Client: What is the target, and where does the antibody sit?

Consultant: It is a host attachment protein, possibly one domain of it. The site spans a helical face, a neighbouring strand and nearby loops. Structures and binding effects alike are computed, not measured.

Client: The target sequence is: MKIDHGTLVAVMDGKKMLLFRNEGDETYPNLVLEQEREQDNPPDHEQATDAPGRAFSSVGPGRSAMEQTDFHRLAEDKFADEAAAMLNKRALANAFDKLIIVAPPKTLGELRGHYHKELESRLVGEVAKDLTGHPVPDIERIVSES

The starting Fv, numbered sequentially along each chain, is: VH: QVQLQESGPGLVKPSETLSLTCTVSGGSIIDYASDAGWIRQPPGKGLEWIGSIFSGNLIDYNPSLKSRVTISVDTSKNQFSLKMNSMTAADTAVYYCAREEYPVGPSRGSDDHLSRFYWGQGTLVTVSS VL: QSALTQPPSVSGAPGQRVAISCTGSSANIGAGYDVHWYQQLPRTAPKLLIYGNDKRPSGVPDRFSGSQSGTSASLVITGLQPEDEADYFCQSEDYFTDGKVFGTGTKVTVL

Predicted complex (target, then binder):
Amino acid sequence: MKIDHGTLVAVMDGKKMLLFRNEGDETYPNLVLEQEREQDNPPDHEQATDAPGRAFSSVGPGRSAMEQTDFHRLAEDKFADEAAAMLNKRALANAFDKLIIVAPPKTLGELRGHYHKELESRLVGEVAKDLTGHPVPDIERIVSES
Amino acid sequence: QVQLQESGPGLVKPSETLSLTCTVSGGSIIDYASDAGWIRQPPGKGLEWIGSIFSGNLIDYNPSLKSRVTISVDTSKNQFSLKMNSMTAADTAVYYCAREEYPVGPSRGSDDHLSRFYWGQGTLVTVSS
Amino acid sequence: QSALTQPPSVSGAPGQRVAISCTGSSANIGAGYDVHWYQQLPRTAPKLLIYGNDKRPSGVPDRFSGSQSGTSASLVITGLQPEDEADYFCQSEDYFTDGKVFGTGTKVTVL
């Protein structure tokens, strides 16, 4: 897929989004990181402990593994919803002309439920991969070959 | 027609908390393509963005104020609110609530989208002992 | 967040042309965010004058025009009228805060 100059490339998973801008062109991509957004919810190891006055909203005794899994899914869905809202707002504000989204299939599924028409009209394509841990040259190559 | 009305105290003592409410009529504060927020203007000075809610769920704050500002939504009353802690004389200003409805579709800025910017009348908040 | 830079004041005689600059950065206007302009009369809320860089709302005279290039924008008033004496603010959005950024304001004086 072509990465034109000025294209915004959002690389994300359920916890983090990396926003790159292609400062190069379609022949010689140069993805420059402009922003990183992270999930602001506590990680799953934040549990009720013997610490005074801080435990009431987290995890109680006997909490099931299924209940903990539900919190993780809700947090990832909330992050995806907030990421979609931010991208929608930037599209509505005309902050980019072209967008590529790189995210795991589950995250893409959640994002697609929230795309505004102004974001959709700027969406060049989607890459169904988690590349948040990859070096920039790998991201450039994988997106270009997709 | 969307209308915005600020309500709250006109006088706050130093170190105390300001609480303001904006009531929206003629439109919903959870409209998908809208940005609702707070802007202030010290007397004789410029406008400063305080914070905003986009589509009722994405909240962003001015980084210089973020540590003492909370914006919240009450959808049942069609209201959004500002809470600002630790007020000082430098916070004396006219406080506006405002709403921007973004144009949609290929014809951005067509005449049928022209009345998408709304401001309350403003309320003067004085911080004085 | 940085304010957009505007001249503190400009002046002109009735019928003349004045221009107000609005200088931003790569984090706002230069990131592709639209520029809006507001007119503010004494003791009133700001009134939208120009949106989307160069569009006029219904009821705004065609002597007001806007433009944007690079990291800057400009409001031009031709055929200056006494009622144009007011404060003028540009506004854009900031890429890092996802919030509004306002210009420092310009007082237009009609001589």

Which mutation comes first? Is VH L58N+V104I worth pursuing?

Consultant: No, it is predicted to bind far worse. VH L58 in CDR-H2 lies against target A85 and M86, and VH V104 in CDR-H3 against target H116. The mutant has no reliable placement. Polar asparagine may suit that nonpolar patch poorly.

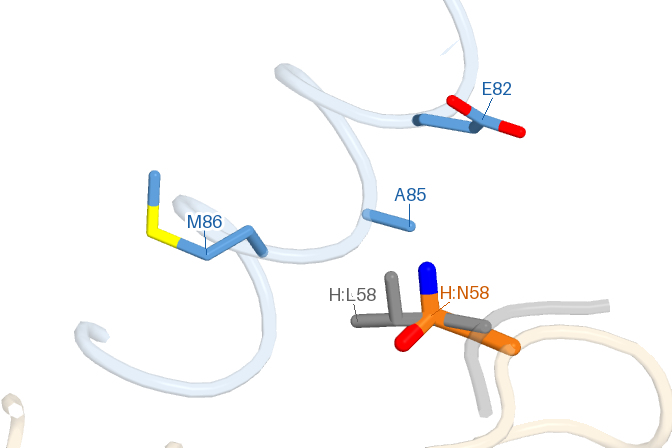
VH L58N near target E82, A85 and M86, with the old side chain gray, the new one orange and target residues blue. Only one of the repeated predictions is pictured each time, with dashes for its possible hydrogen bonds; only those that persist from model to model count as bonds in the text.

Client: Consider VH P106I + VL Y33S+E93R. Does it raise, lower or preserve binding?

Consultant: It lowers predicted binding sharply, leaving the pose uncertain. VH P106 has no stable contact and VL E93 only grazes the target, but VL Y33 in CDR-L1 covers target A93 and A95. Serine could leave those bare, and arginine might repel target K89.

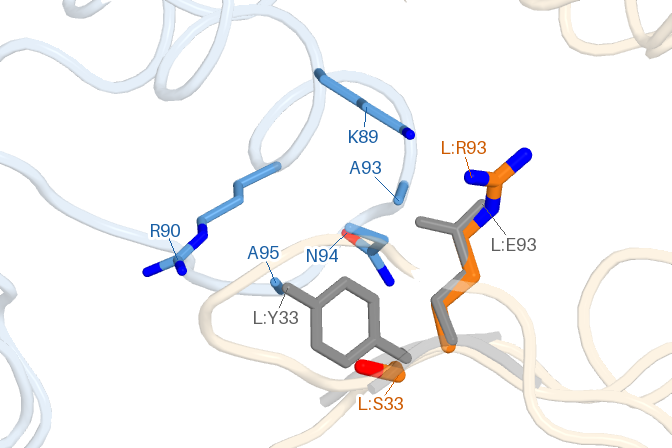
VL Y33S+E93R, overlaid on the earlier pose, near target K89, R90, A93 and A95.

Client: Tighter or looser after VH A33V+L58V?

Consultant: Much looser, in the prediction, with no dependable pose. VH A33 brushes target L92 and H116, where valine may crowd. At VH 58, valine may fall short of target A85 and M86.

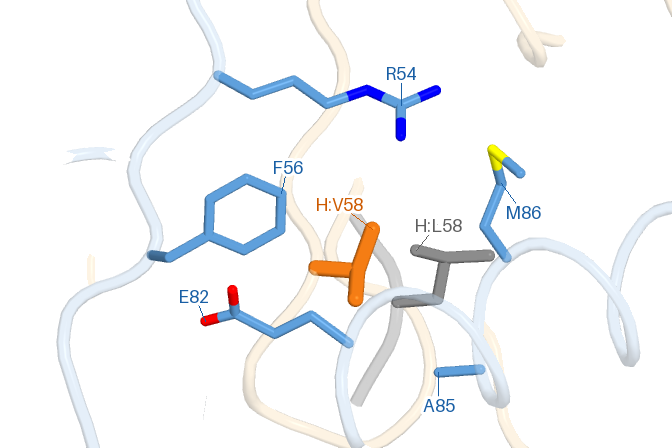
VH L58V near target E82, A85 and M86.

Client: Does VL Y95F+D98Y leave affinity intact?

Consultant: No, predicted affinity drops. In CDR-L3, VL F95 still rests on target E34 and R90 but loses the tyrosine's hydrogen bonds. VL Y98 trades salt bridges with target R37 and R90 for contacts with Q35 and M86. Losing that charge pairing plausibly hurts.

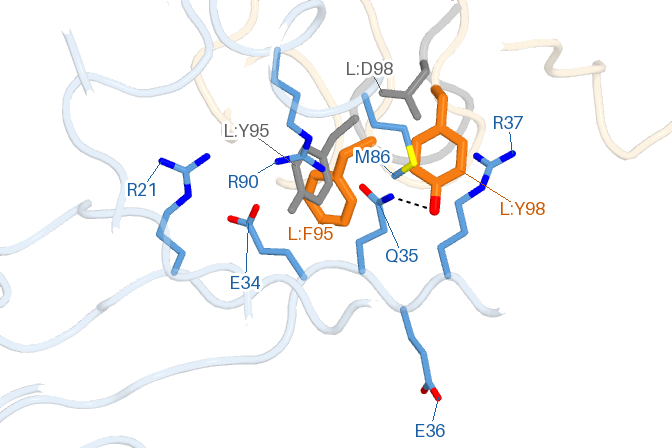
VL Y95F+D98Y near target E34, Q35, R37 and R90.

Client: True or false: VH F54H + VL D98S would outperform the working design.

Consultant: False, it is expected to underperform badly, and no trustworthy pose emerges. VH F54 in CDR-H2 packs against target A85, K89 and L92. Histidine is more polar, while serine removes VL D98's charge; either could be responsible.

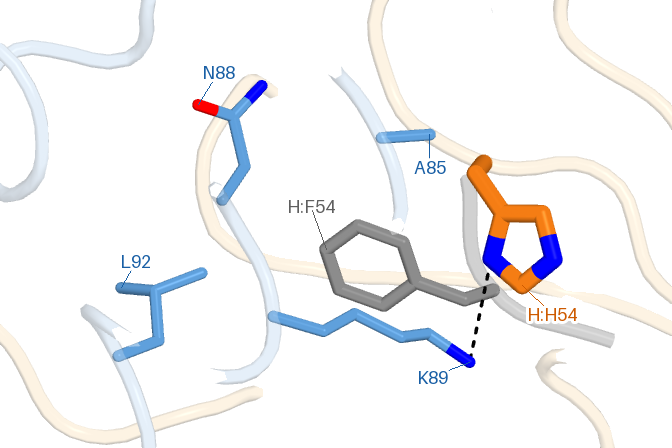
VH F54H near target A85, K89 and L92.

Client: Is VH Y102V+G105K + VL Y33W worth pursuing?

Consultant: No, modelled binding is worse. In CDR-H3, VH V102 loses the tyrosine's contact with target L92, and VH K105 meets target A93 and N94 instead of making glycine's backbone hydrogen bond to E118. VL W33 keeps target A93 but not A95. VH F54 also leaves target L92, so uncovering that leucine may matter.

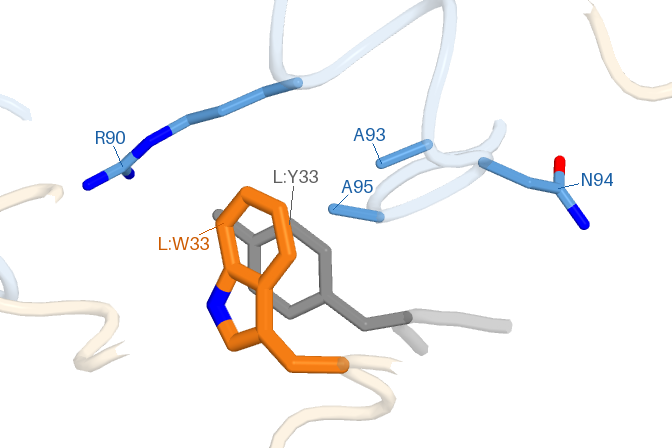
VL Y33W near target A93, N94 and A95.

Client: Consider VH Y32V+G105L. What happens to binding?

Consultant: Predicted binding falls. In CDR-H1, VH V32 no longer reaches target H116, and VH L105 merely grazes target E118, without the backbone bond. Glycine's flexibility may be what permits that bond.

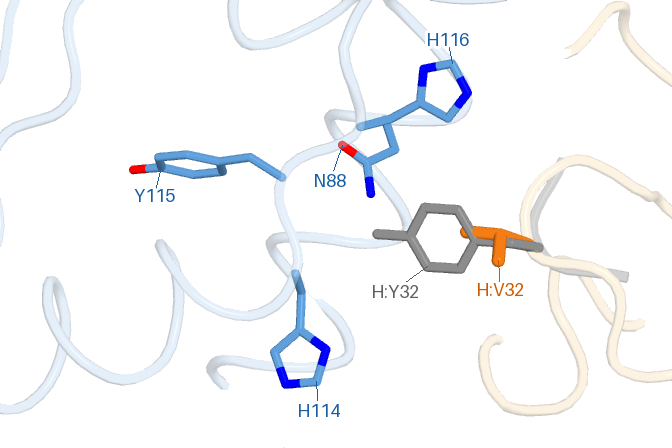
VH Y32V near target Y115 and H116.

Client: Tighter or looser after VH F54L+Y102N?

Consultant: Far looser, as computed, and the pose is unresolved. Both original rings touch target L92, so removing them together probably strips its hydrophobic cover.

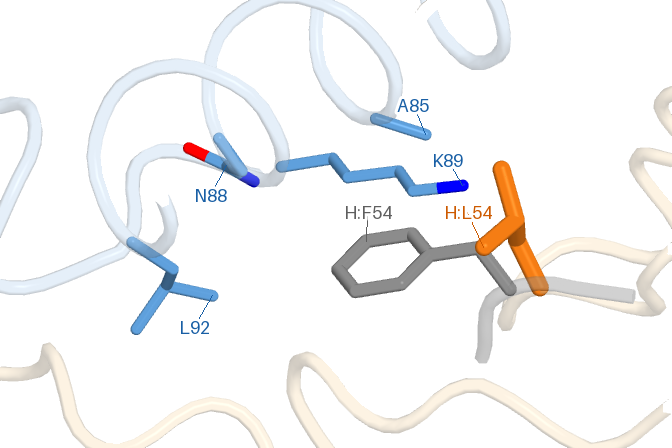
VH F54L, overlaid on the earlier pose, near target A85, K89 and L92.

Client: Does VH S55E+L58F leave affinity intact?

Consultant: No, predicted affinity actually increases, and this becomes the working design. In CDR-H2, VH E55 hydrogen-bonds to target H116, where serine had no lasting contact. VH F58 lies along target D81, E82 and A85 rather than A85 and M86, and VH F54 gains target H116. Longer reach may help at either position.

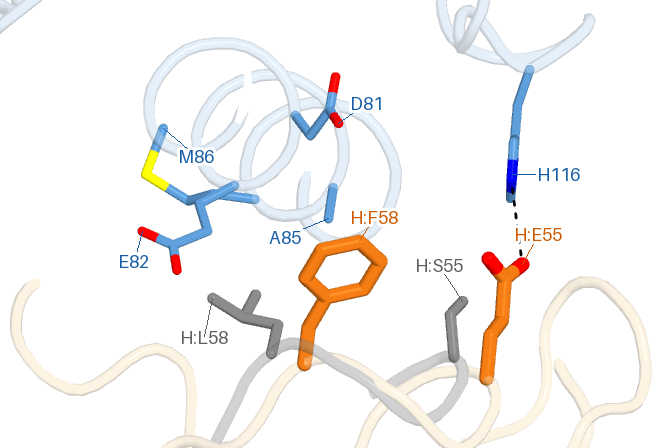
VH S55E+L58F near target D81, E82, A85 and H116.

Client: True or false: VH D60Q + VL G32I would outperform the working design.

Consultant: False, it is predicted to fall far behind. VH 60 skims target R37 either way. In CDR-L1, VL I32 presses on target R90 and A95, where glycine hardly touched the surface. The antibody shifts, and VH Y32, F54 and E55 all lose target H116, perhaps because of the added bulk.

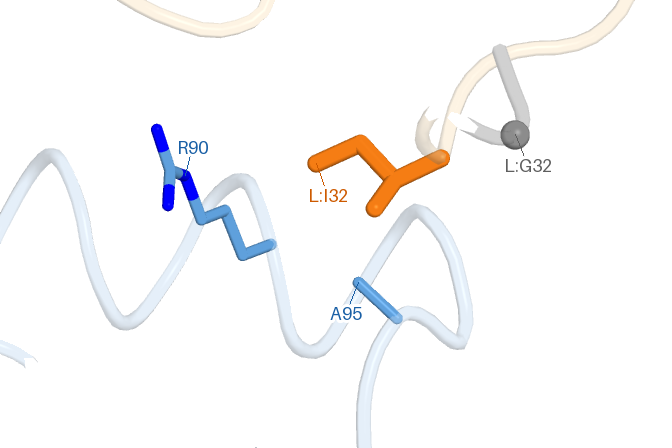
VL G32I near target R90 and A95, with the old binder overlaid on the new pose.

Client: Is VH Y102I + VL F96I worth pursuing?

Consultant: No, it is expected to bind worse. VH I102 keeps target L92 but loses A93. VL I96 gives up the ring's packing on target Q35, and neighbouring VL Y95 loses its hydrogen bonds. Branched side chains may cover these surfaces less well than rings.

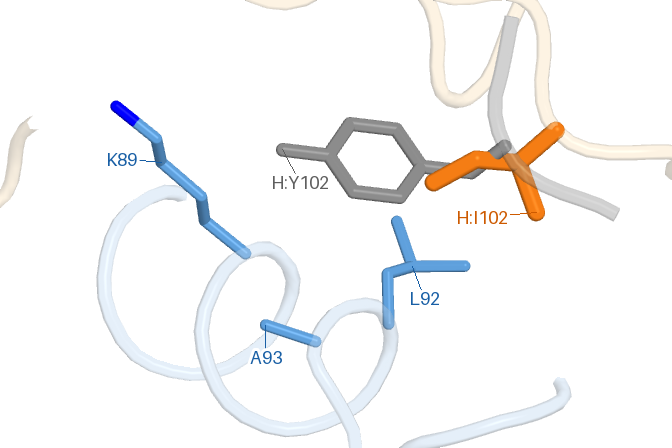
VH Y102I near target K89, L92 and A93.

Client: Consider VH Y102W + VL Y95P. Which way does binding go?

Consultant: Down, in the prediction. VH W102 covers target K89 and L92 instead of L92 and A93. VL P95 makes backbone bonds to target Q35 and R90 but loses the tyrosine's packing and its bond to E34. The contacts don't reveal which mutation costs more.

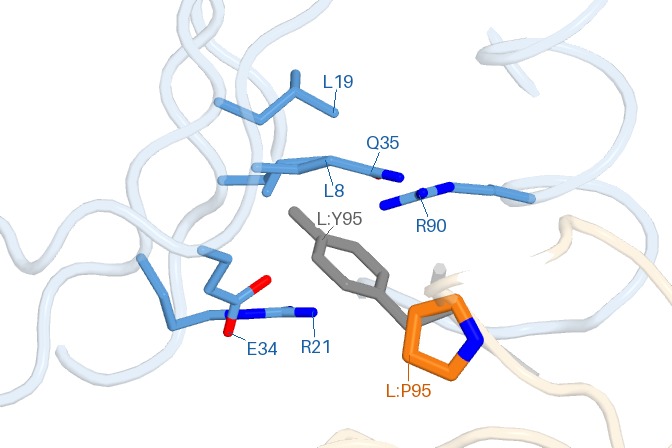
VL Y95P near target E34, Q35 and R90.

Client: Tighter or looser after VH G105F + VL Y33M+F96V?

Consultant: Much looser by prediction, with no credible pose. Phenylalanine may disrupt VH G105's backbone bond to target E118, while VL loses the rings that meet target A93, A95 and Q35.

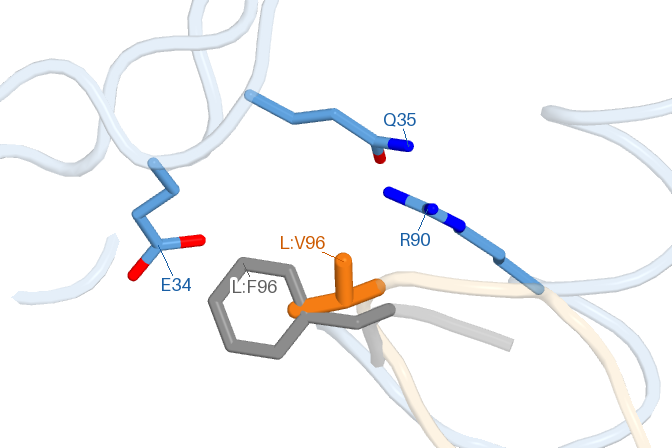
VL F96V near target E34, Q35 and R90.

Client: Does VH F54V+D60G + VL D34L leave affinity intact?

Consultant: No, computed affinity drops steeply, and the antibody moves. VH V54 keeps target K89 but loses A85, L92 and H116, suggesting valine is too small. VH G60 loses a faint touch on target R37, while VL L34 turns a glancing contact with target N94 into packing.

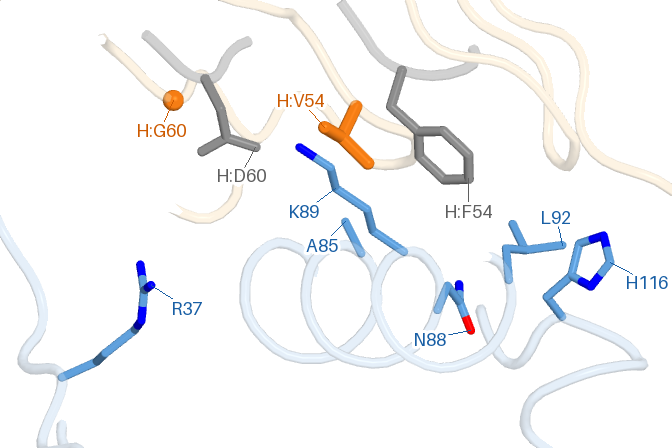
VH F54V+D60G near target R37, A85, K89 and L92.

Client: True or false: VL G32T+Y95S would outperform the working design.

Consultant: True, it is predicted to, and both mutations carry forward. VL T32 hydrogen-bonds to target A95's backbone, something a glycine has no side chain to do. VL S95 loses the hydrogen bond to target E34 but still touches it and keeps the backbone bond to R90. VL F96 gains target E34, VL D98 bonds to Q35, and VH D60 pairs with R37. Serine may let the loop settle closer.

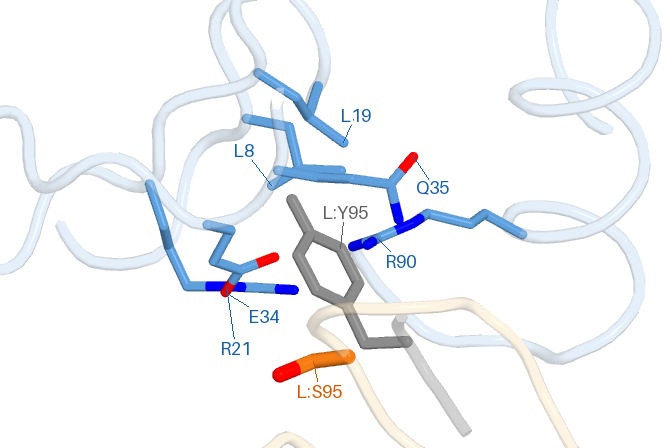
VL Y95S near target E34, Q35 and R90.

Client: Is VH N57I+D60S+R108Y worth pursuing?

Consultant: Yes, modelled binding improves, making it the working design. VH I57 packs against target E82 and A85, where asparagine had no steady contact, although VH F58 lets go of E82. VH S60 forfeits the salt bridge to target R37, and VH 108 has no stable contact before or after. The new packing is a plausible cause, but nothing isolates it.

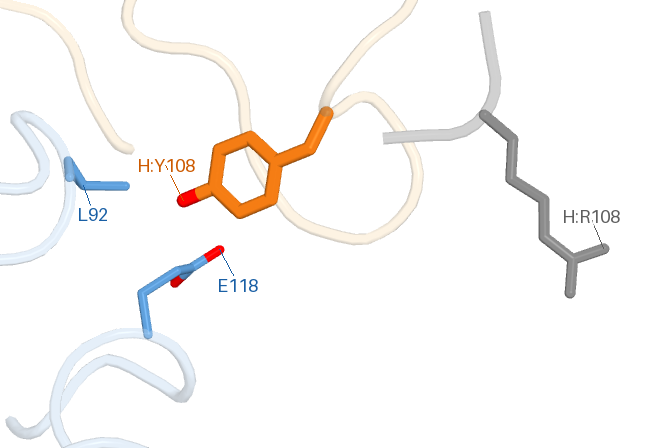
VH R108Y near target L92 and E118, with the old binder overlaid on the new pose.

Client: Which design is best overall?

Consultant: That one, carrying VH S55E+N57I+L58F+D60S+R108Y and VL G32T+Y95S. It is predicted to bind far better than the start, with a confidently modelled interface.

Its sequence is: VH: QVQLQESGPGLVKPSETLSLTCTVSGGSIIDYASDAGWIRQPPGKGLEWIGSIFEGIFISYNPSLKSRVTISVDTSKNQFSLKMNSMTAADTAVYYCAREEYPVGPSYGSDDHLSRFYWGQGTLVTVSS VL: QSALTQPPSVSGAPGQRVAISCTGSSANIGATYDVHWYQQLPRTAPKLLIYGNDKRPSGVPDRFSGSQSGTSASLVITGLQPEDEADYFCQSEDSFTDGKVFGTGTKVTVL

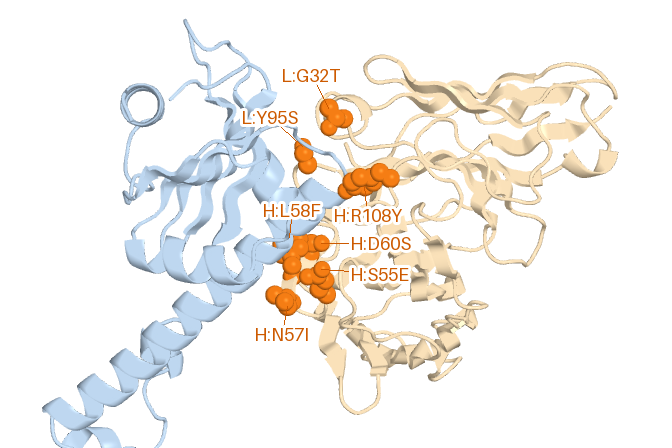
The whole final complex, target pale blue and binder pale orange, with side chains that differ from the start as orange spheres.

Client: What does this target want from a binder?

Consultant: The predictions favor broad hydrophobic cover on the helix from target E82 to A93: VH F54 and Y102 around L92, with VH I57 and F58 over A85. Target K89 pairs with VH D35, and R90 with VL D98, so keep those acids. VH Y32 and E55 hydrogen-bond to target H116, while VH G105 offers its backbone to E118.

On VL, they favor Y33 over target A93 and A95, small polar residues at 32 and 95, and F96 beside target E34 and Q35. Avoid shrinking VH 54, 58 or 102, enlarging VH 105, or putting a bulky hydrophobe at VL 32. Every mutant combines mutations, so these single-position preferences remain inferences.